Interviewer: A phenylalanine stands out in a loop of our target, a DUF4258 domain-containing protein from the Terrabacteria group. The binder is an antibody Fv, with its heavy chain (HC) and light chain (LC) each numbered sequentially.

The target sequence is: MYYDRLVLSARFLRDIVSADFTPQDSRDILQALRVLDGQDDTPFVAVHRLEGDRTGAFAAEVSPTVRVTFEHLDGGQLQMLTCEKLA

The starting design is: VH: EVQLLESGGDLIQPGGSLRLSCAASGVTDDDYSDSWVRQAPGKGLEWVSIITTKGKIYYADSVKGRFTISRDNSKNTLYLQMHSLRAEDTAVYYCARLDLFTTDAVWGKGTTVTVSS VL: DIVMTQSPSFLSASVGDRVTITCRASQGVNRNLAWYQQKPGKAPKLLIQAASALQSGVPSRFSGSGSGTEFTLTISSLQPEDFATYYCQQLYLIPSTFGQGTKVEIK

Here is the predicted structure of the unmutated complex.
């Protein structure tokens, strides 16, 4: 699995193997990563800044129930921080 | 802070060609997408075209094959080359930029294209 | 194409009213939905992206909610400067379509 733009943190890697994710969640996460990396264009992934105690990080809305977070690195890379199941 | 200014709108006959420009000024990161959105008189907004952050280009079906979006990074300018213009292309044309780093979206003031015989 | 349908198309309200505008997508668009405000002769202004993320400088009386196919824009206490036309836009698939607009007028 090659990513040109994404850097996967240890926390992110632990998150994506959580038993809380269904097989469909995992497929949606992987597709969103391909889009964020620039390998695919669609479906587009909504990105926005996080606020509060997570200022400086961004969220990408993977599905109605799944969100990934990241921060920008120098040189245009994205460091993937967490993968979260929403209620 | 980024500012966008469109130009090149004009009155033209059906079948004619125009090139719209959108000059960007101010400081921005490299991570942005640029798009054209149009609004016919008294109508709603219609998406026309986009260049994504990775340089991929997409068009609305209504303009595919007639319009070409491009970007000249040395001039910080977005273009929309329009050919085979039709009366239904009459609209105010806006450019818009989404800055992926700040997540802000900026719109230009619009430039008016009128296609009439 | 994903059809975006706003409701109502026209809304007559007084200053101080709570206003709710809905936007329905013909298929799921996740949270990839933006809300815009447009005044006559002006460019649209982005209010909310990602269904609920308020843009910098937008008053907190504006809020958005929803995911999938149903979305709402709420103005908690309408102000004189809020009389405008509001649009939703899905940013999920190409073409990135807009709703038909909701004109909010003074009662």

How should we read the results?

Designer: Every gain, loss or lack of change is estimated by computation, as is every structure, and none is measured. Each mutant is compared with the baseline, the best design so far.

Interviewer: What does LC N32->W do in CDR-L1?

Designer: The starting design has no reliable placement on the target, so the asparagine's partners are unknown. The mutation is predicted to be damaging. The mutant's placement is also uncertain, and crowding by the large indole is only a guess.

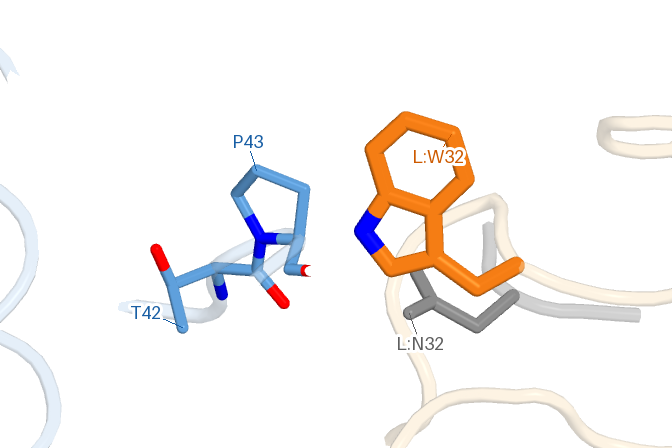
LC N32->W near target T42 and P43, with the old binder laid onto the new pose, the old side chain gray, the new one orange and target residues blue. The close-ups each come from a single predicted structure, whose polar contacts are dashed; some don't hold up in repeat predictions, and the text doesn't count them.

Interviewer: What about LC N30->T + LC Y92->F, in CDR-L1 and CDR-L3?

Designer: The pair is predicted to be damaging. It removes an amide and a phenolic hydroxyl, but with no dependable contacts before or after, I can blame neither loss.

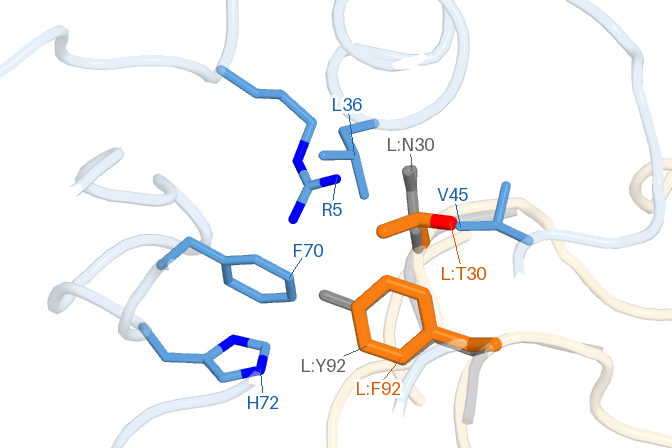
LC N30->T + LC Y92->F, with the old binder laid onto the new pose and target R5, L36, V45, F70 and H72 drawn.

Interviewer: And HC K54->W + LC Y92->L, in CDR-H2 and CDR-L3?

Designer: This combination is predicted to be damaging too. One position trades charge for aromatic bulk and the other loses its ring. The complex remains undefined, and their effects cannot be separated.

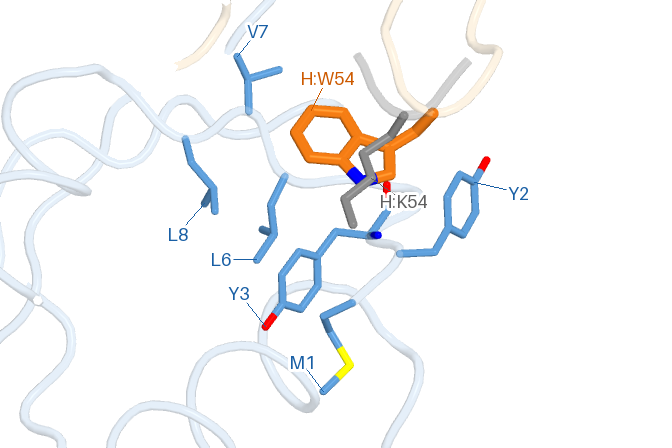
HC K54->W, with the old binder laid onto the new pose and target M1, Y2, Y3, L6, V7 and L8 drawn.

Interviewer: HC D104->N removes a charge from CDR-H3. What follows?

Designer: It is predicted to be damaging. Neither version gives trustworthy contacts, but asparagine nearly matches aspartate in shape, which suggests that the negative charge matters.

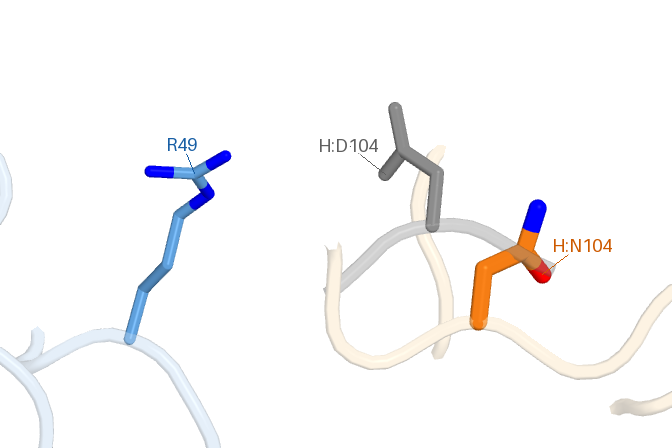
HC D104->N beside target R49.

Interviewer: What if HC K54->D reverses a charge in CDR-H2?

Designer: The reversal is predicted to be damaging. The arrangement is too uncertain to explain why, though neither mutant that replaces this lysine is favored.

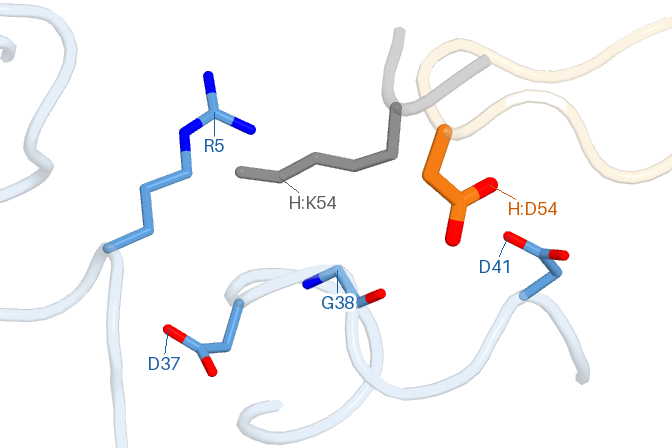
HC K54->D with target R5, D37, G38 and D41.

Interviewer: How does HC L100->F fare in CDR-H3?

Designer: Phenylalanine is predicted to be damaging there. A flat ring may fit less well than branched leucine, but I have no settled structure to support that.

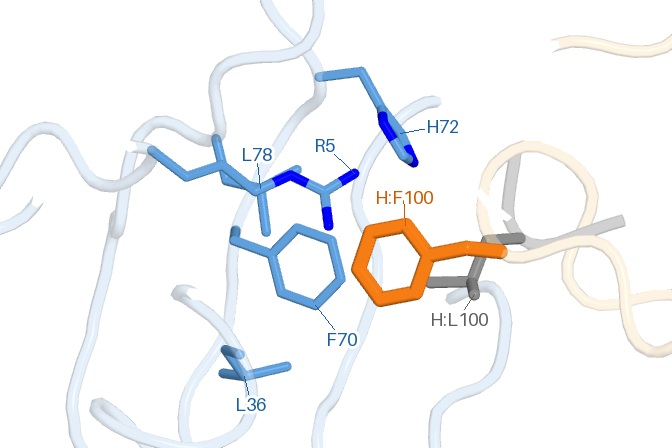
HC L100->F with target R5, L36, F70, H72 and L78.

Interviewer: And LC Y92->K alone?

Designer: It is predicted to be damaging, again without a clear placement. Phenylalanine, leucine and lysine all appear here in poorer mutants, hinting that tyrosine suits the position, although only lysine is assessed by itself.

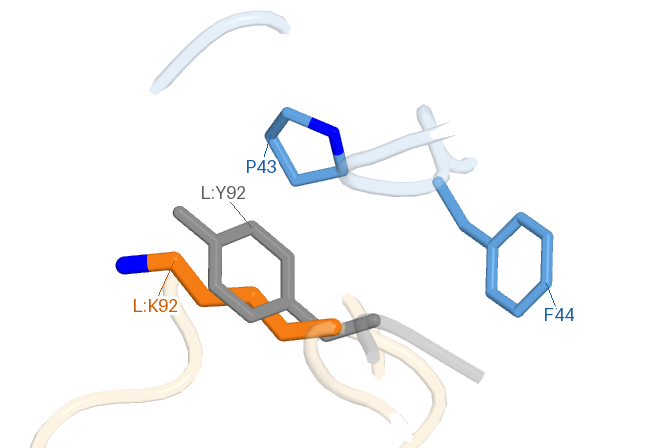
LC Y92->K beside target P43 and F44.

Interviewer: What does LC S56->N do in CDR-L2?

Designer: Even this modest polar exchange is predicted to be damaging. No reliable contact explains it.

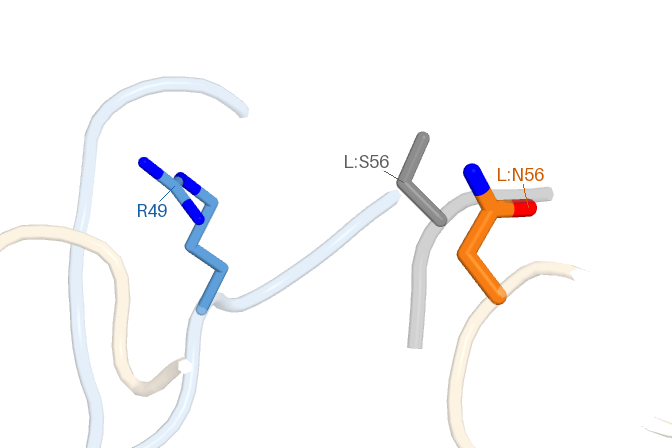
LC S56->N with target R49.

Interviewer: What about LC N30->T by itself?

Designer: It is predicted to be damaging, so it could account for the earlier result with LC Y92->F. Branched threonine may be a poor substitute for the amide, but the geometry is unresolved. The starting design remains the baseline.

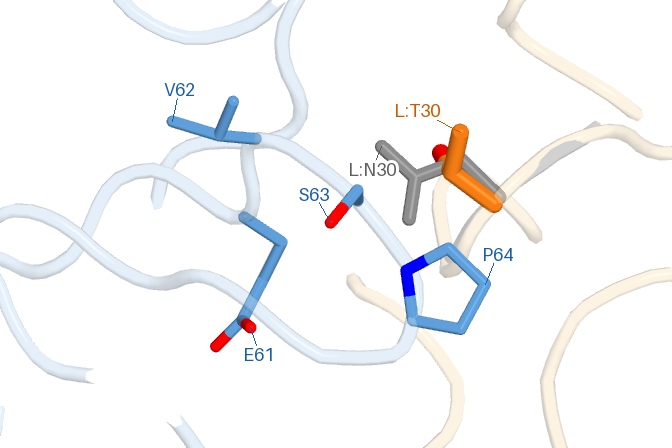
LC N30->T with target E61, V62, S63 and P64.

Interviewer: How does LC L91->N fare in CDR-L3?

Designer: The leucine's partners are likewise unknown. Its replacement is predicted to be advantageous, and this mutant becomes the baseline. The Fv now has a credible placement, with LC N91 just grazing the target's loop phenylalanine, F44. So faint a contact explains little, but the smaller, polar side chain may let CDR-L3 settle against that loop.

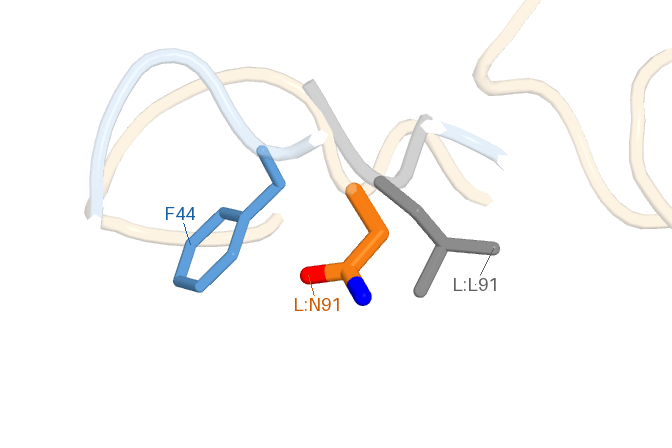
LC L91->N beside target F44.

Interviewer: And HC F101->T + LC R31->K?

Designer: In the baseline, HC F101 in CDR-H3 rests against target H72, and LC R31 in CDR-L1 against target E61. Together the mutations are predicted to be advantageous, and both are carried forward.

HC T101 stays against H72 and adds a backbone hydrogen bond to it, while HC L100 loses its own and HC Y58 stops packing against target D41. LC K31 keeps its contact with E61 and forms a salt bridge to it, despite lying near positive target R67. The new polar interactions may explain the gain, but neither mutation can be credited alone.

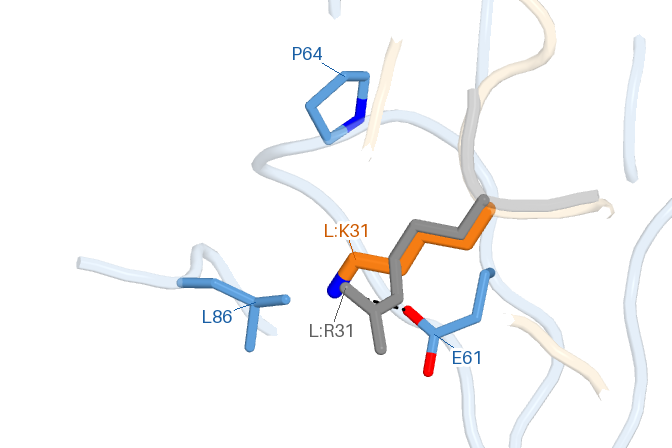
LC R31->K with target E61, P64 and L86.

Interviewer: What does HC K56->P do?

Designer: This CDR-H2 lysine lies against target D41. Proline is predicted to be severely damaging, and the complex loses its defined arrangement. It removes a positive charge beside an acid and restricts the backbone, either of which could be responsible. The lysine stays.

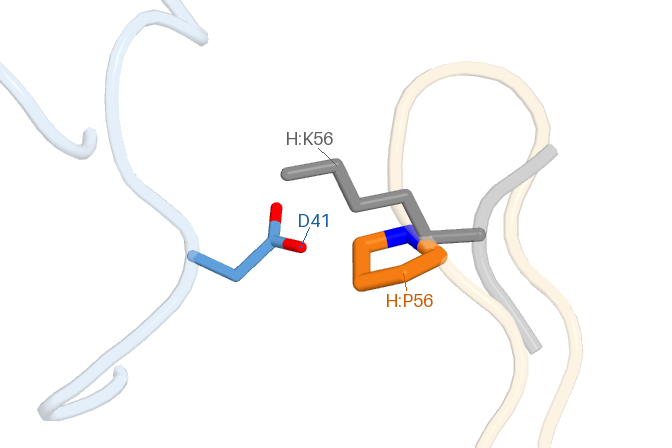
HC K56->P near target D41, with the mutant laid onto the earlier design's pose.

Interviewer: What does LC I94->P do?

Designer: This CDR-L3 isoleucine contacts target F44. Proline here is predicted to be strongly advantageous and joins the baseline. Its ring meets both target T42 and F44. HC Y58 gains packing against target D41 and F44, and LC N91 closes onto F44, though LC Q49 loses a hydrogen bond to the target V47 backbone. Proline probably holds CDR-L3 in a shape that lets both chains gather around the phenylalanine.

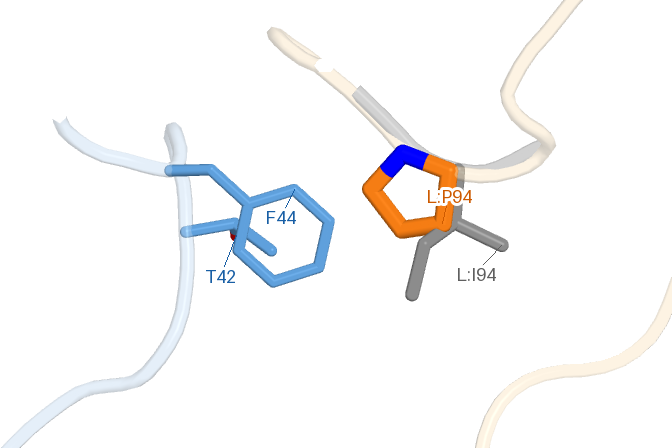
LC I94->P with target T42 and F44.

Interviewer: How about HC T53->R in CDR-H2?

Designer: The threonine has no consistent target partner. Arginine is predicted to be tolerated, leaving the baseline unchanged. It reaches target R5, where repulsion between the positive charges may cancel the added packing.

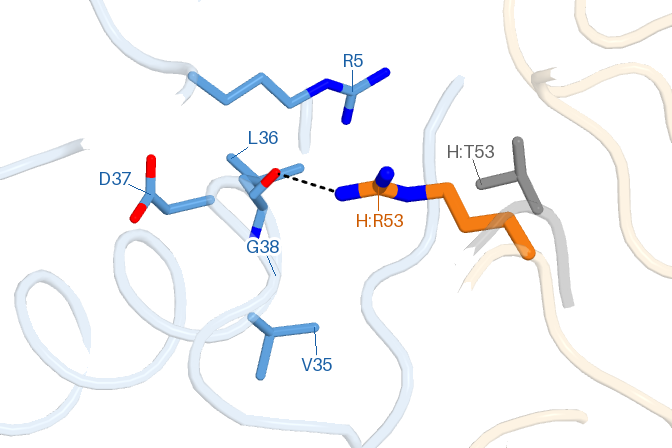
HC T53->R with target R5, V35, L36, D37 and G38.

Interviewer: And HC Y58->S + LC Y92->R?

Designer: HC Y58 in CDR-H2 hydrogen-bonds to target D41 and lies against D41 and F44. LC Y92 rests on target P43 and makes a backbone-to-backbone hydrogen bond with F44. The pair is predicted to be damaging and is dropped.

HC S58 makes no lasting contact, although HC T52 picks up a hydrogen bond to D41. LC R92 keeps the tyrosine's contacts and adds a hydrogen bond to the F44 backbone. Losing the HC ring is a plausible cause, but every other mutant at LC Y92 also fares worse, so either mutation may contribute.

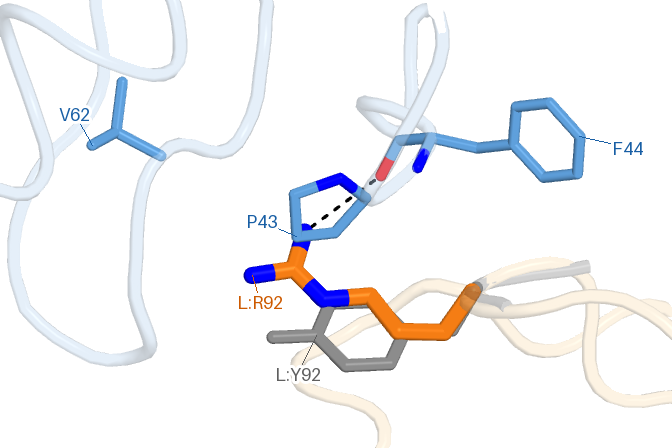
LC Y92->R with target P43, F44 and V62.

Interviewer: What happens with HC Y32->H in CDR-H1?

Designer: The tyrosine makes no persistent contact with the target. Histidine is predicted to be tolerated but is not adopted. It finds no partner either, which probably explains the neutral result.

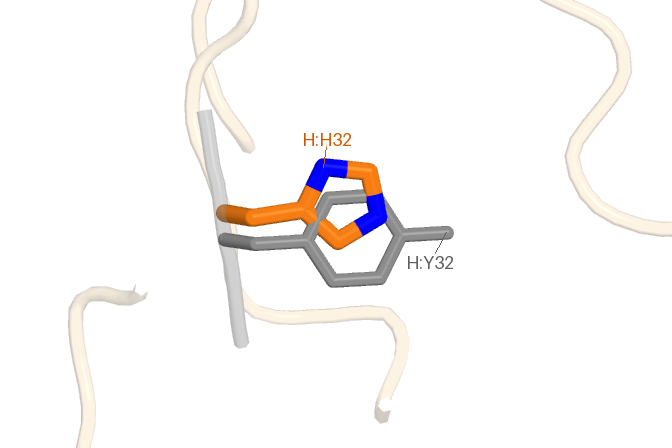
HC Y32->H, with no target residue close enough to draw.

Interviewer: And HC T103->G in CDR-H3?

Designer: The threonine sits against target strand residues V47 and F58. Removing its side chain is predicted to be tolerated, and the baseline stands. Glycine only brushes V47, and HC Y58 loses its contacts with target D41 and F44. However, HC T101 now meets target L78 and HC T102 meets F58, so a rearranged loop may compensate.

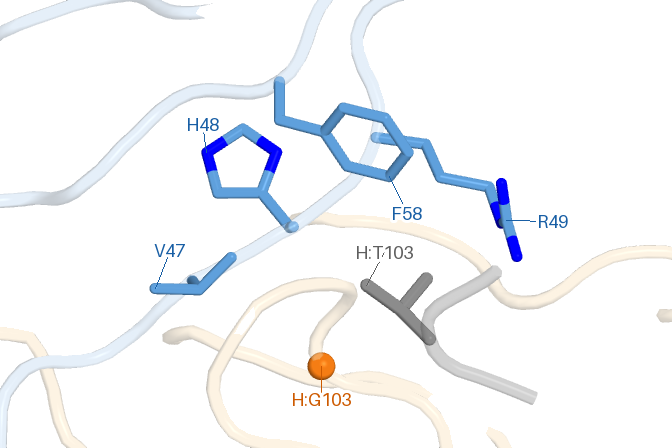
HC T103->G with target V47, H48, R49 and F58.

Interviewer: What about HC D30->S in CDR-H1?

Designer: The aspartate has no regular target contact. Serine is predicted to be tolerated and is not carried forward. It does not engage the target either, so this charge seems dispensable.

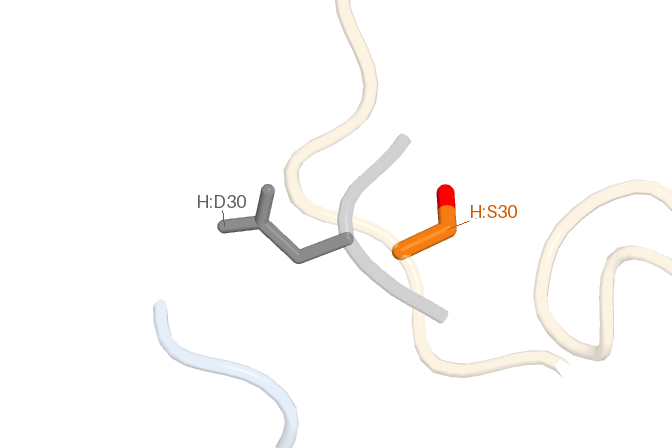
HC D30->S, with no target residue near enough to show.

Interviewer: Which design comes out best overall?

Designer: The one carrying LC L91->N + HC F101->T + LC R31->K + LC I94->P. It is predicted to be far better than the start, with a confidently modelled interface.

Its sequence is: VH: EVQLLESGGDLIQPGGSLRLSCAASGVTDDDYSDSWVRQAPGKGLEWVSIITTKGKIYYADSVKGRFTISRDNSKNTLYLQMHSLRAEDTAVYYCARLDLTTTDAVWGKGTTVTVSS VL: DIVMTQSPSFLSASVGDRVTITCRASQGVNKNLAWYQQKPGKAPKLLIQAASALQSGVPSRFSGSGSGTEFTLTISSLQPEDFATYYCQQNYLPPSTFGQGTKVEIK

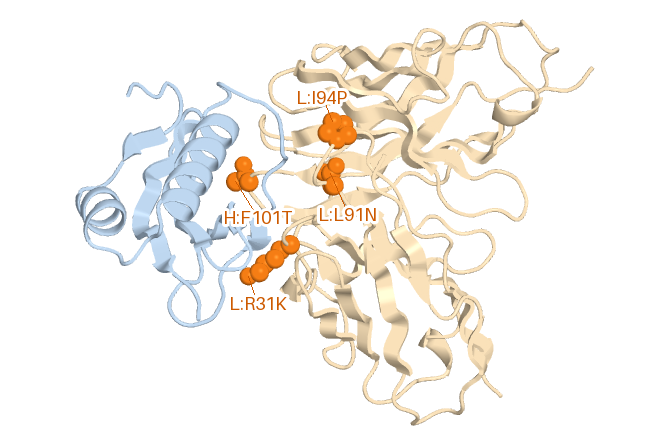
The whole final complex, with the target pale blue, the binder pale orange and side chains that differ from the start as orange spheres.

Interviewer: What does this target want from a binder?

Designer: The predictions favor a close fit around target F44 and its loop. That means a compact amide at LC N91, a rigid ring at LC P94, and tyrosines at LC Y92 and HC Y58. LC Y92 and LC L93 cover target P43, while LC N32 hydrogen-bonds to the F44 backbone.

They also favor complementary charges, with LC K31 paired to target E61, HC D104 to target R49 and HC D31 to target R5. Asparagine suits LC N30, which hydrogen-bonds to the backbone of target E61 and V62. Small side chains meet the strands, with LC A50 and LC A53 on target H48, HC T101 on target H72, and the replaceable HC T103 on target V47 and F58.

The predictions argue against neutralizing HC D104, placing bulky aromatics at LC N32 or HC L100, making HC K54 acidic, or replacing both interface tyrosines together. Another positive charge beside target R5 brings no expected gain. Proline depends on its position, being strongly favored in place of LC I94 and strongly disfavored in place of HC K56.